# Designing a nanobody against a ferritin/DPS domain protein

A methionine sits among several leucines on the helical surface of our target, a ferritin/DPS domain-containing protein from Streptomycetaceae. Beside this greasy patch runs a stretch rich in aspartate and glutamate.

Target sequence: MNSPMAAESGCDLMKRLAKDLKLSIAKTQEHADQVASRIAELEAQANPDQSQISALKQALEVLRKKIEDERASLSELEDVISENC

Starting nanobody: EVQLVESGGGVVQPGGSLRLSCAASGFTSNSGIMYWYRQAAGIERELIASIVATGIALYVDSVKGRFTISRDNSENTMYLQMNSLRAEDTGLYYCAKRTSGSGGPGYFDGLGAAVWGQGTLVTVSS

Folding the sequences together gives this model.
Amino acid sequence: MNSPMAAESGCDLMKRLAKDLKLSIAKTQEHADQVASRIAELEAQANPDQSQISALKQALEVLRKKIEDERASLSELEDVISENC
Amino acid sequence: EVQLVESGGGVVQPGGSLRLSCAASGFTSNSGIMYWYRQAAGIERELIASIVATGIALYVDSVKGRFTISRDNSENTMYLQMNSLRAEDTGLYYCAKRTSGSGGPGYFDGLGAAVWGQGTLVTVSS
């Protein structure tokens, strides 16, 4: 329920941050799925380009780490919200 | 043992700028959420900004567009760049970070699970 005074409470701020994290996780997961699919496609070729596969695997690791970190932050934030809102 | 140490406060004129730092040590992970609070005389501490490990940040409306929170995870340090300072920004600025599972810093009774720094004083005066 929106406050009639228009001031954003600390609770509202934390819920906003949680929403932003969820959107970031979803977008990053979509990107990671696309990279994983591209790796699989390249690995299935008769003469795979190993340099490109290696670069994509590194990119995939970065994306998965970002998801892991943001899920941990979201878990912390959901606890804060549950305890304080 | 976990510690947060704020620095960078001082006296500035209205319209001036300051950059605060919060150095964290002793935490088992540098990936937790970090928070800035401020406290003016006679008022409860208020959350003003927060930042997650990957850089997503939020601000209360009164500082949005003037303050920028950032962090350097390799140094386990958070920053608050404060521009266009106003007299009402005067106060003691604290950083906070959660140490474990229950409660968080803030207005809501979350203090039991958080570590707070000692604060750094910002005075905006002509």
């Amino acid at each position: 329920m929106n406050s009639p005074m228009a001031a954003e409470s600390g609770c509202d701020l934390m819920k906003r941050l949680a929403k932003d994290l969820k959107l970031s996780i979803a977008k990053t997961q979509e990107h990671a799925d696309q990279v994983a699919s591209r790796i699989a496609e390249l690995e299935a070729q008769a003469n795979p380009d190993q340099s490109q596969i290696s670069a994509l695997k590194q990119a995939l690791e970065v994306l998965r780490k970002k998801i892991e970190d943001e899920r941990a932050s979201l878990s912390e934030l959901e606890d804060v919200i549950s305890e304080n809102c | 043992e976990v510690q947060l140490v704020e620095s960078g406060g001082g006296v500035v004129q209205p319209g001036g700028s300051l950059r605060l730092s919060c150095a964290a040590s002793g935490f088992t992970s540098n990936s937790g959420i970090m928070y800035w609070y401020r406290q003016a005389a006679g008022i409860e501490r208020e959350l003003i900004a927060s930042i997650v490990a990957t850089g997503i940040a939020l601000y209360v409306d009164s500082v949005k567009g003037r303050f920028t929170i950032s962090r350097d995870n390799s140094e386990n340090t958070m920053y608050l760049q404060m521009n266009s300072l106003r007299a009402e920004d005067t106060g003691l600025y604290y950083c906070a970070k959660r140490t474990s599972g229950s409660g968080g810093p803030g207005y809501f009774d979350g203090l039991g699970a958080a570590v707070w720094g000692q604060g750094t004083l910002v005075t905006v005066s002509s």

All structures and binding outcomes here are computed by a model, and none is measured experimentally. Residues are numbered sequentially along each chain, without an antibody scheme. Each step makes replacements in the best design so far, within the binder's recognition loops, CDR1, CDR2 and CDR3.

1. Q: What do V52T in CDR2 and F108L in CDR3 do together?

A: They are predicted to diminish binding. Binder Thr52 keeps valine's contacts with target Leu17, Leu21 and Ser73, but brings a hydroxyl to mostly nonpolar surroundings. Binder Leu108 loses phenylalanine's hold on target Gly10, Cys11 and Asn84. Either replacement could be responsible.

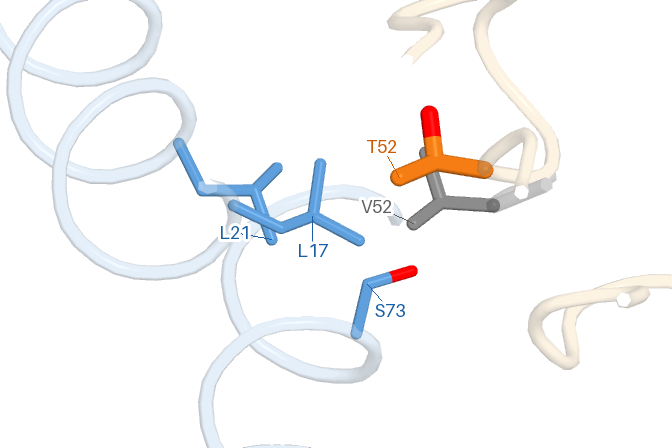
V52T, with the old side chain gray, the new one orange, and target Leu17, Leu21 and Ser73 blue. The close-ups each come from a single predicted structure, whose polar contacts are dashed; the text goes by what most predictions agree on, which may be fewer bonds.

2. Q: How does G101S in CDR3 fare?

A: The prediction is about level. Neither glycine nor serine engages the target steadily, and binder Phe108 leaves target Gly10 at no apparent cost. The starting design stays.

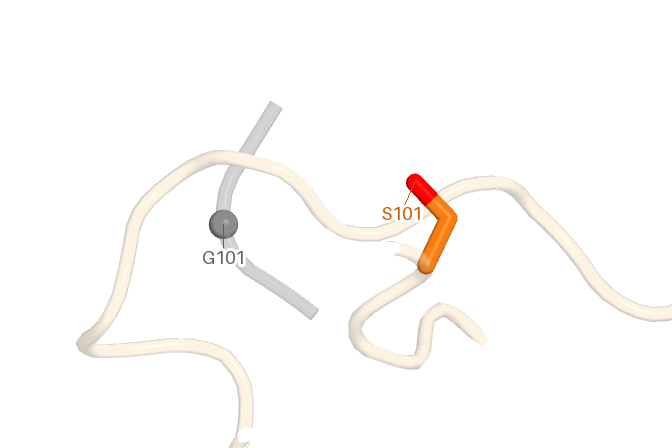
G101S, with the old binder laid onto the new pose.

3. Q: What about R98N and F108Q, both in CDR3?

A: This design comes out far behind in the prediction. Binder Arg98 originally lies against target Glu76 and Val80 and forms a salt bridge with Glu83, while binder Phe108 meets target Gly10, Cys11 and Asn84. With both the charge and the ring gone, the model cannot place the binder reliably, and the two effects cannot be separated.

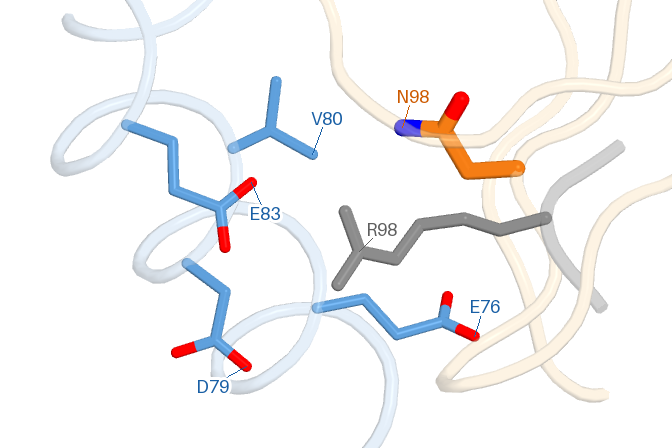
R98N beside target Glu76, Asp79, Val80 and Glu83.

4. Q: What happens with Y59R in CDR2?

A: Predicted binding is essentially unchanged. Tyrosine only grazes target Leu13, and arginine merely brushes Glu8, Leu13 and Arg16. The binder shifts, its Leu47 taking over from Phe108 against target Gly10, but the replacement is not kept.

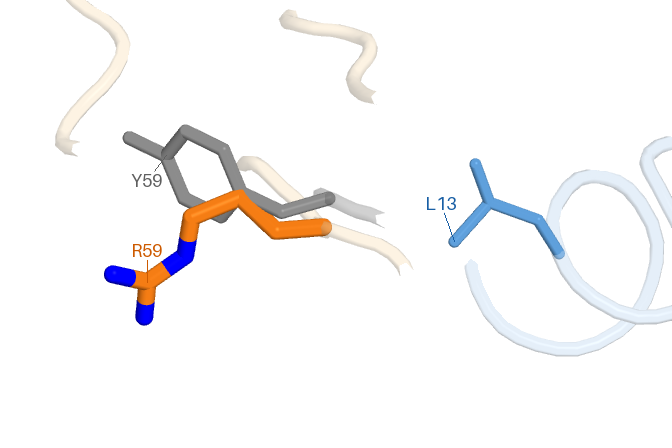
Y59R beside target Leu13.

5. Q: How does the model respond to A53S in CDR2?

A: It finds little difference, so alanine stays. A glancing contact with target Ser73 becomes one with Asp69. Binder Ile33 loses its backbone hydrogen bond to target Glu76, and binder Phe108 leaves target Gly10, without an evident penalty.

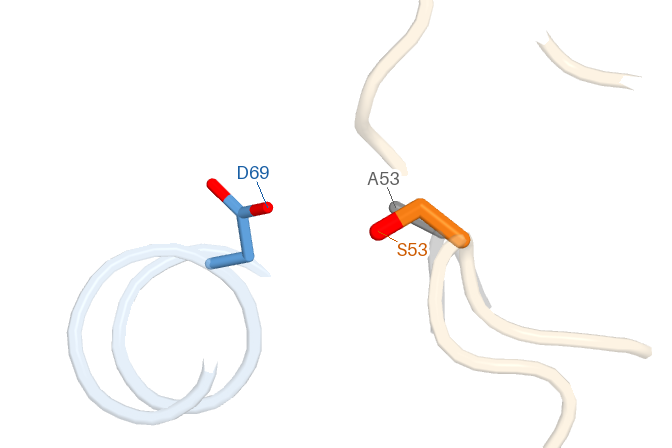
A53S beside target Asp69.

6. Q: What comes of S50D in CDR2 with G104A in CDR3?

A: The design is far less likely to bind, by the model, and has no dependable pose. Binder Ser50 originally skims target Leu17, while binder Gly104 has no lasting contact. A larger, charged side chain may fit poorly beside that leucine, though alanine could also disturb CDR3.

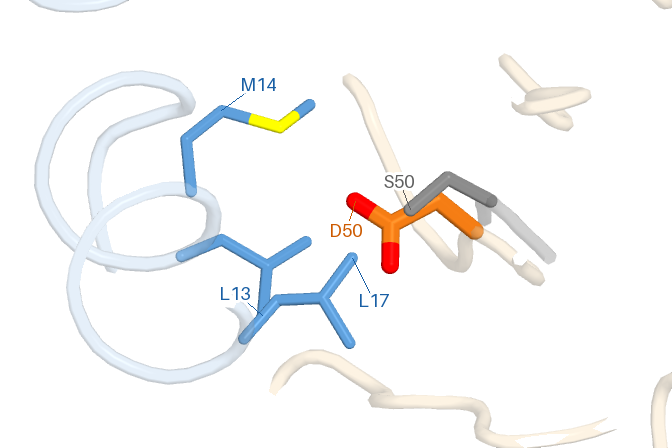
S50D beside target Leu13, Met14 and Leu17.

7. Q: And I56Q in CDR2 with D109T in CDR3?

A: The modelled interaction gets much weaker. Binder Ile56 rests against target Leu21, whereas glutamine only grazes Leu21, Ser24 and Glu70. Binder Thr109 loses aspartate's faint contact with target Asn84, and binder Tyr35 and Phe108 leave target Met14 and Gly10, respectively. Lost hydrophobic packing is a plausible cause, but neither replacement is tested alone.

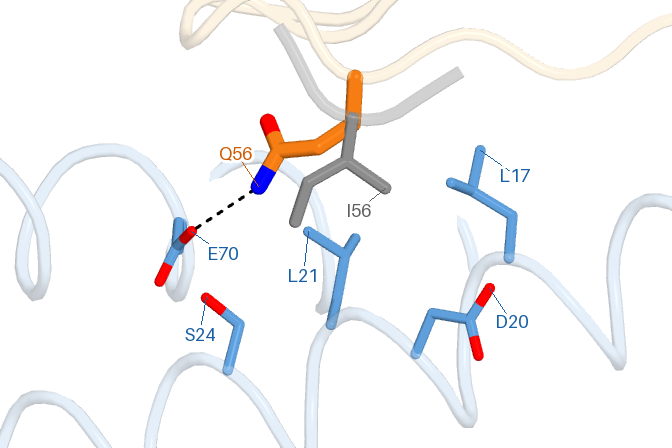
I56Q beside target Leu17, Asp20, Leu21, Ser24 and Glu70.

8. Q: What does I33Y do in CDR1?

A: It is predicted to diminish binding sharply. Binder Ile33 nestles against target Ser73, Glu76 and Leu77, with a backbone hydrogen bond to Glu76. Tyrosine leaves the binder's placement uncertain, perhaps because the spot suits a compact, nonpolar side chain.

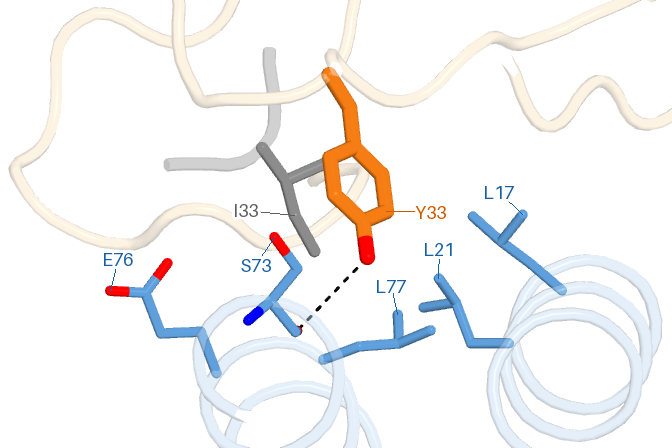
I33Y beside target Leu17, Leu21, Ser73, Glu76 and Leu77.

9. Q: How does G101K in CDR3 turn out?

A: The modelled interaction stays about as strong. Like glycine, lysine finds no steady partner, suggesting that positive charge alone does little, even against an acidic target. It is not carried forward.

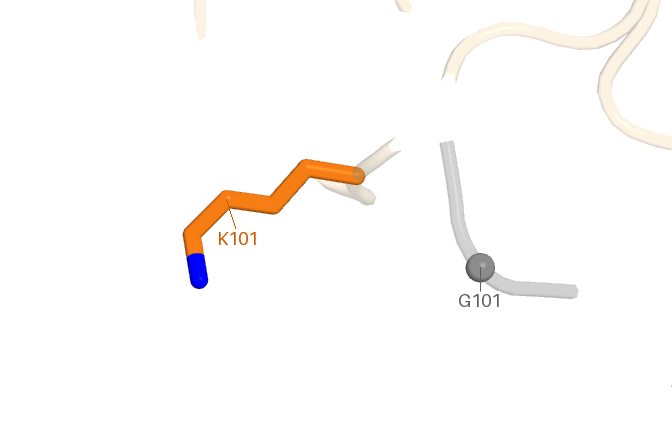
G101K, with the old binder laid onto the new pose.

10. Q: What is the effect of I33Q in CDR1?

A: By the model, binding becomes much less likely. Isoleucine's fit against target Ser73, Glu76 and Leu77 gives way to an unreliable pose. Glutamine is slimmer than tyrosine, so polarity or shape probably matters as well as bulk.

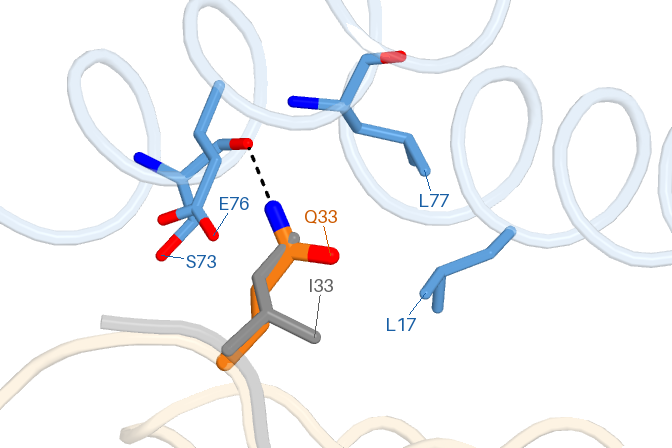
I33Q beside target Leu17, Ser73, Glu76 and Leu77.

11. Q: What about I33H in CDR1 with T54K in CDR2?

A: The pair falls far behind in the prediction, with no trustworthy placement. Besides isoleucine's packing, it removes binder Thr54, which sits against target Glu70 and hydrogen-bonds to it. The result fits a preference for isoleucine, but lysine's share is unknown.

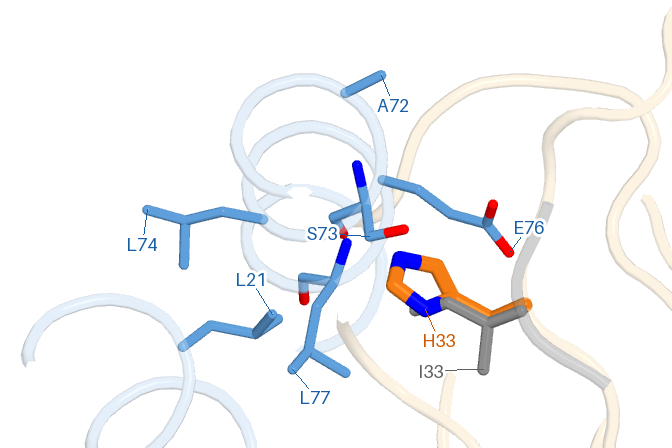
I33H, laid onto the earlier pose, beside target Leu21, Ser73, Glu76 and Leu77.

12. Q: How does S31K in CDR1 fare?

A: It is predicted to boost binding. Serine hardly reaches target Asp69 and Ser73, while lysine lies against Asp69 and forms a salt bridge with it. The likely difference from G101K is that this charge has a partner within reach. S31K joins the best design so far.

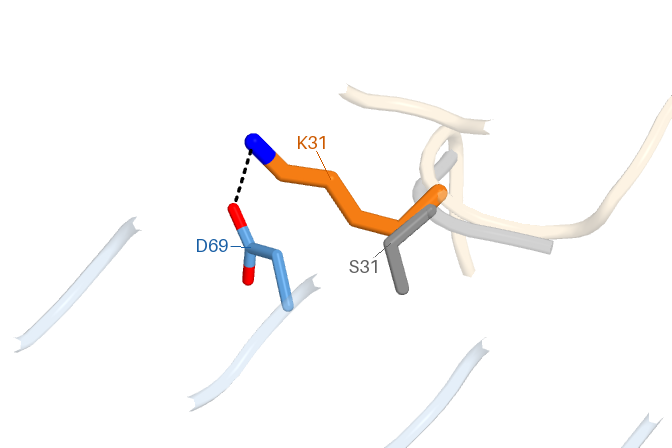
S31K beside target Asp69.

13. Q: What happens with G112L in CDR3?

A: The prediction hardly moves. Glycine has no steady contact here, and leucine just brushes target Glu83, an unpromising partner for a greasy side chain. Glycine stays.

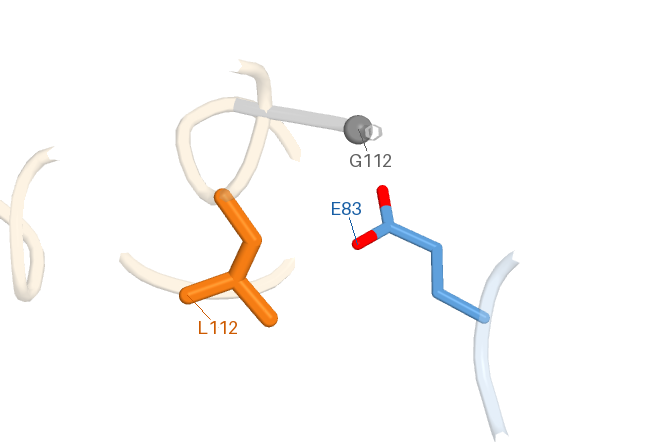
G112L beside target Glu83, with the old binder laid onto the new pose.

14. Q: What do R98Y and G101S do together in CDR3?

A: The modelled interaction gets stronger, and both are kept. Binder Tyr98 gives up arginine's contact with target Glu76 and salt bridge to Glu83, but stays against Val80 and hydrogen-bonds to Asn84. The pose shifts, bringing binder Phe108 onto target Ser75, Glu76 and Asp79 and taking binder Tyr35 off target Met14. Binder Ser101 has no steady contact and is neutral in step 2, so tyrosine is the likelier cause, though untested alone.

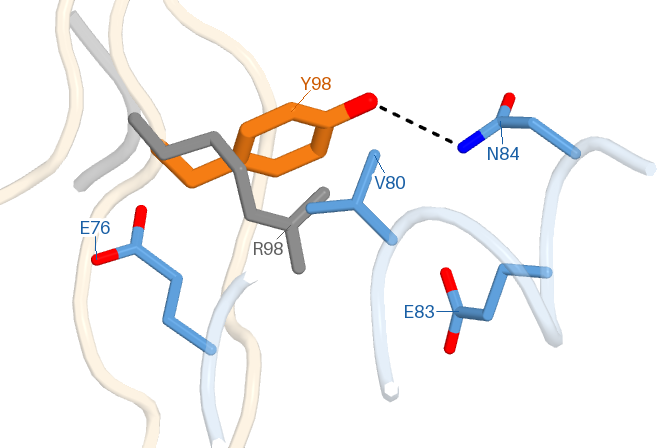
R98Y beside target Glu76, Val80, Glu83 and Asn84.

15. Q: What comes of A113G in CDR3?

A: It comes out ahead in the prediction and is carried forward. Neither residue holds onto the target, yet the binder resettles. Its Tyr98 gains target Glu76, its Tyr107 meets target Asn84, and its Asp109 hydrogen-bonds to the backbone of target Gly10. Meanwhile, binder Tyr98 loses its bond to target Asn84, and binder Phe108 leaves target Ser75 and Glu76. Glycine's flexibility may permit this rearrangement.

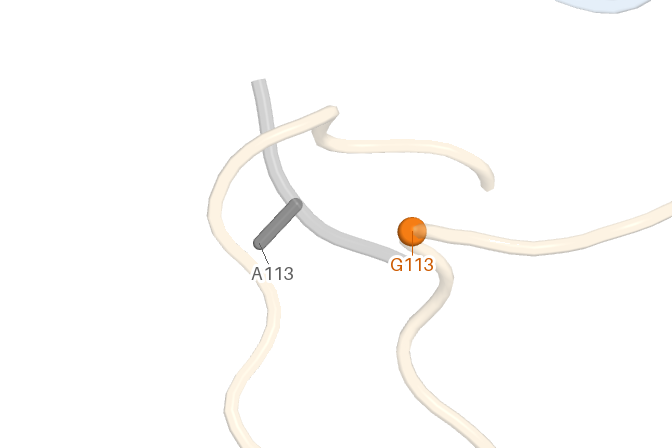
A113G, with no target residue close enough to draw.

16. Q: How does S50Y in CDR2 turn out?

A: The design is far less likely to bind, by the model. Serine lightly touches target Leu17, and with tyrosine no convincing pose emerges. Together with step 6, this suggests little room at this position.

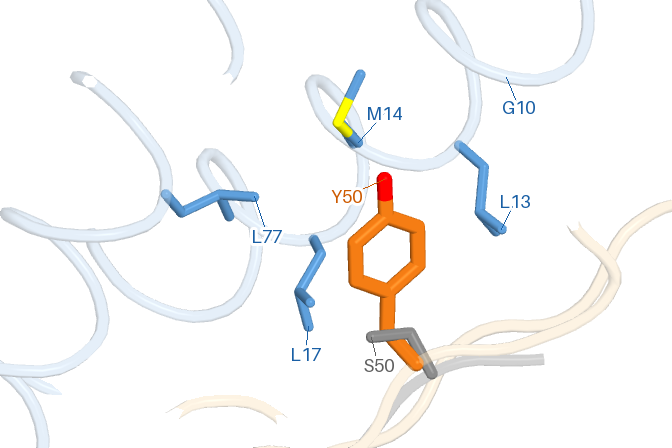
S50Y beside target Gly10, Leu13, Met14, Leu17 and Leu77.

17. Q: What does D109K do in CDR3?

A: The modelled interaction gets weaker. Lysine loses aspartate's hydrogen bond to the backbone of target Gly10, probably because its side chain cannot accept one. Binder Tyr107 and Leu111 also come away from target Asn84 and Val80, respectively. Aspartate stays.

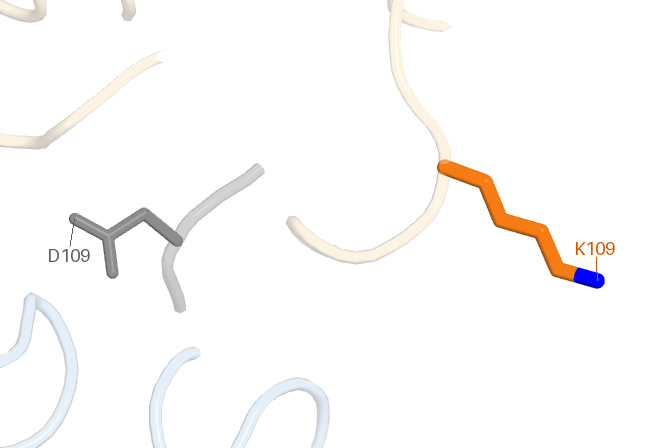
D109K, with the old binder laid onto the new pose.

The best design overall comes from step 15 and carries S31K, R98Y, G101S and A113G. It comes out far ahead of the start in the prediction, with a confidently modelled interface.

Final nanobody: EVQLVESGGGVVQPGGSLRLSCAASGFTSNKGIMYWYRQAAGIERELIASIVATGIALYVDSVKGRFTISRDNSENTMYLQMNSLRAEDTGLYYCAKYTSSSGGPGYFDGLGGAVWGQGTLVTVSS

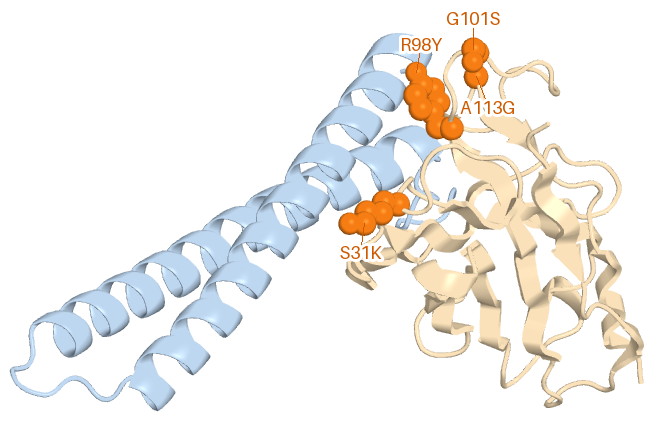
The final complex, with the target pale blue, the binder pale orange, and side chains that differ from the start as orange spheres.

What does this target want from a binder? The predictions favor a nonpolar core, with binder Ile33 against target Leu77 and its neighbours, and binder Tyr35, Leu47, Val52, Leu58 and Val60 covering target Leu13, Met14, Leu17 and Leu21. Most of these positions are supported by modelled contacts, while Ile33 is also supported by single replacements.

Around that core, they favor polar groups with specific partners: binder Lys31 with target Asp69, binder Thr54 with target Glu70, and binder Asp109 with the backbone of target Gly10. An aromatic side chain appears to suit binder position 98, where tyrosine ends up against target Glu76 and Val80, hydrogen-bonded to Glu83. Glycine at binder position 113 seems to help indirectly.

The predictions argue against bulky or polar replacements for binder Ile33, larger side chains at Ser50, and charge reversal at Asp109. Paired replacements also suggest caution about making binder Val52 or Ile56 polar. Adding a side chain that finds no steady partner brings little predicted benefit.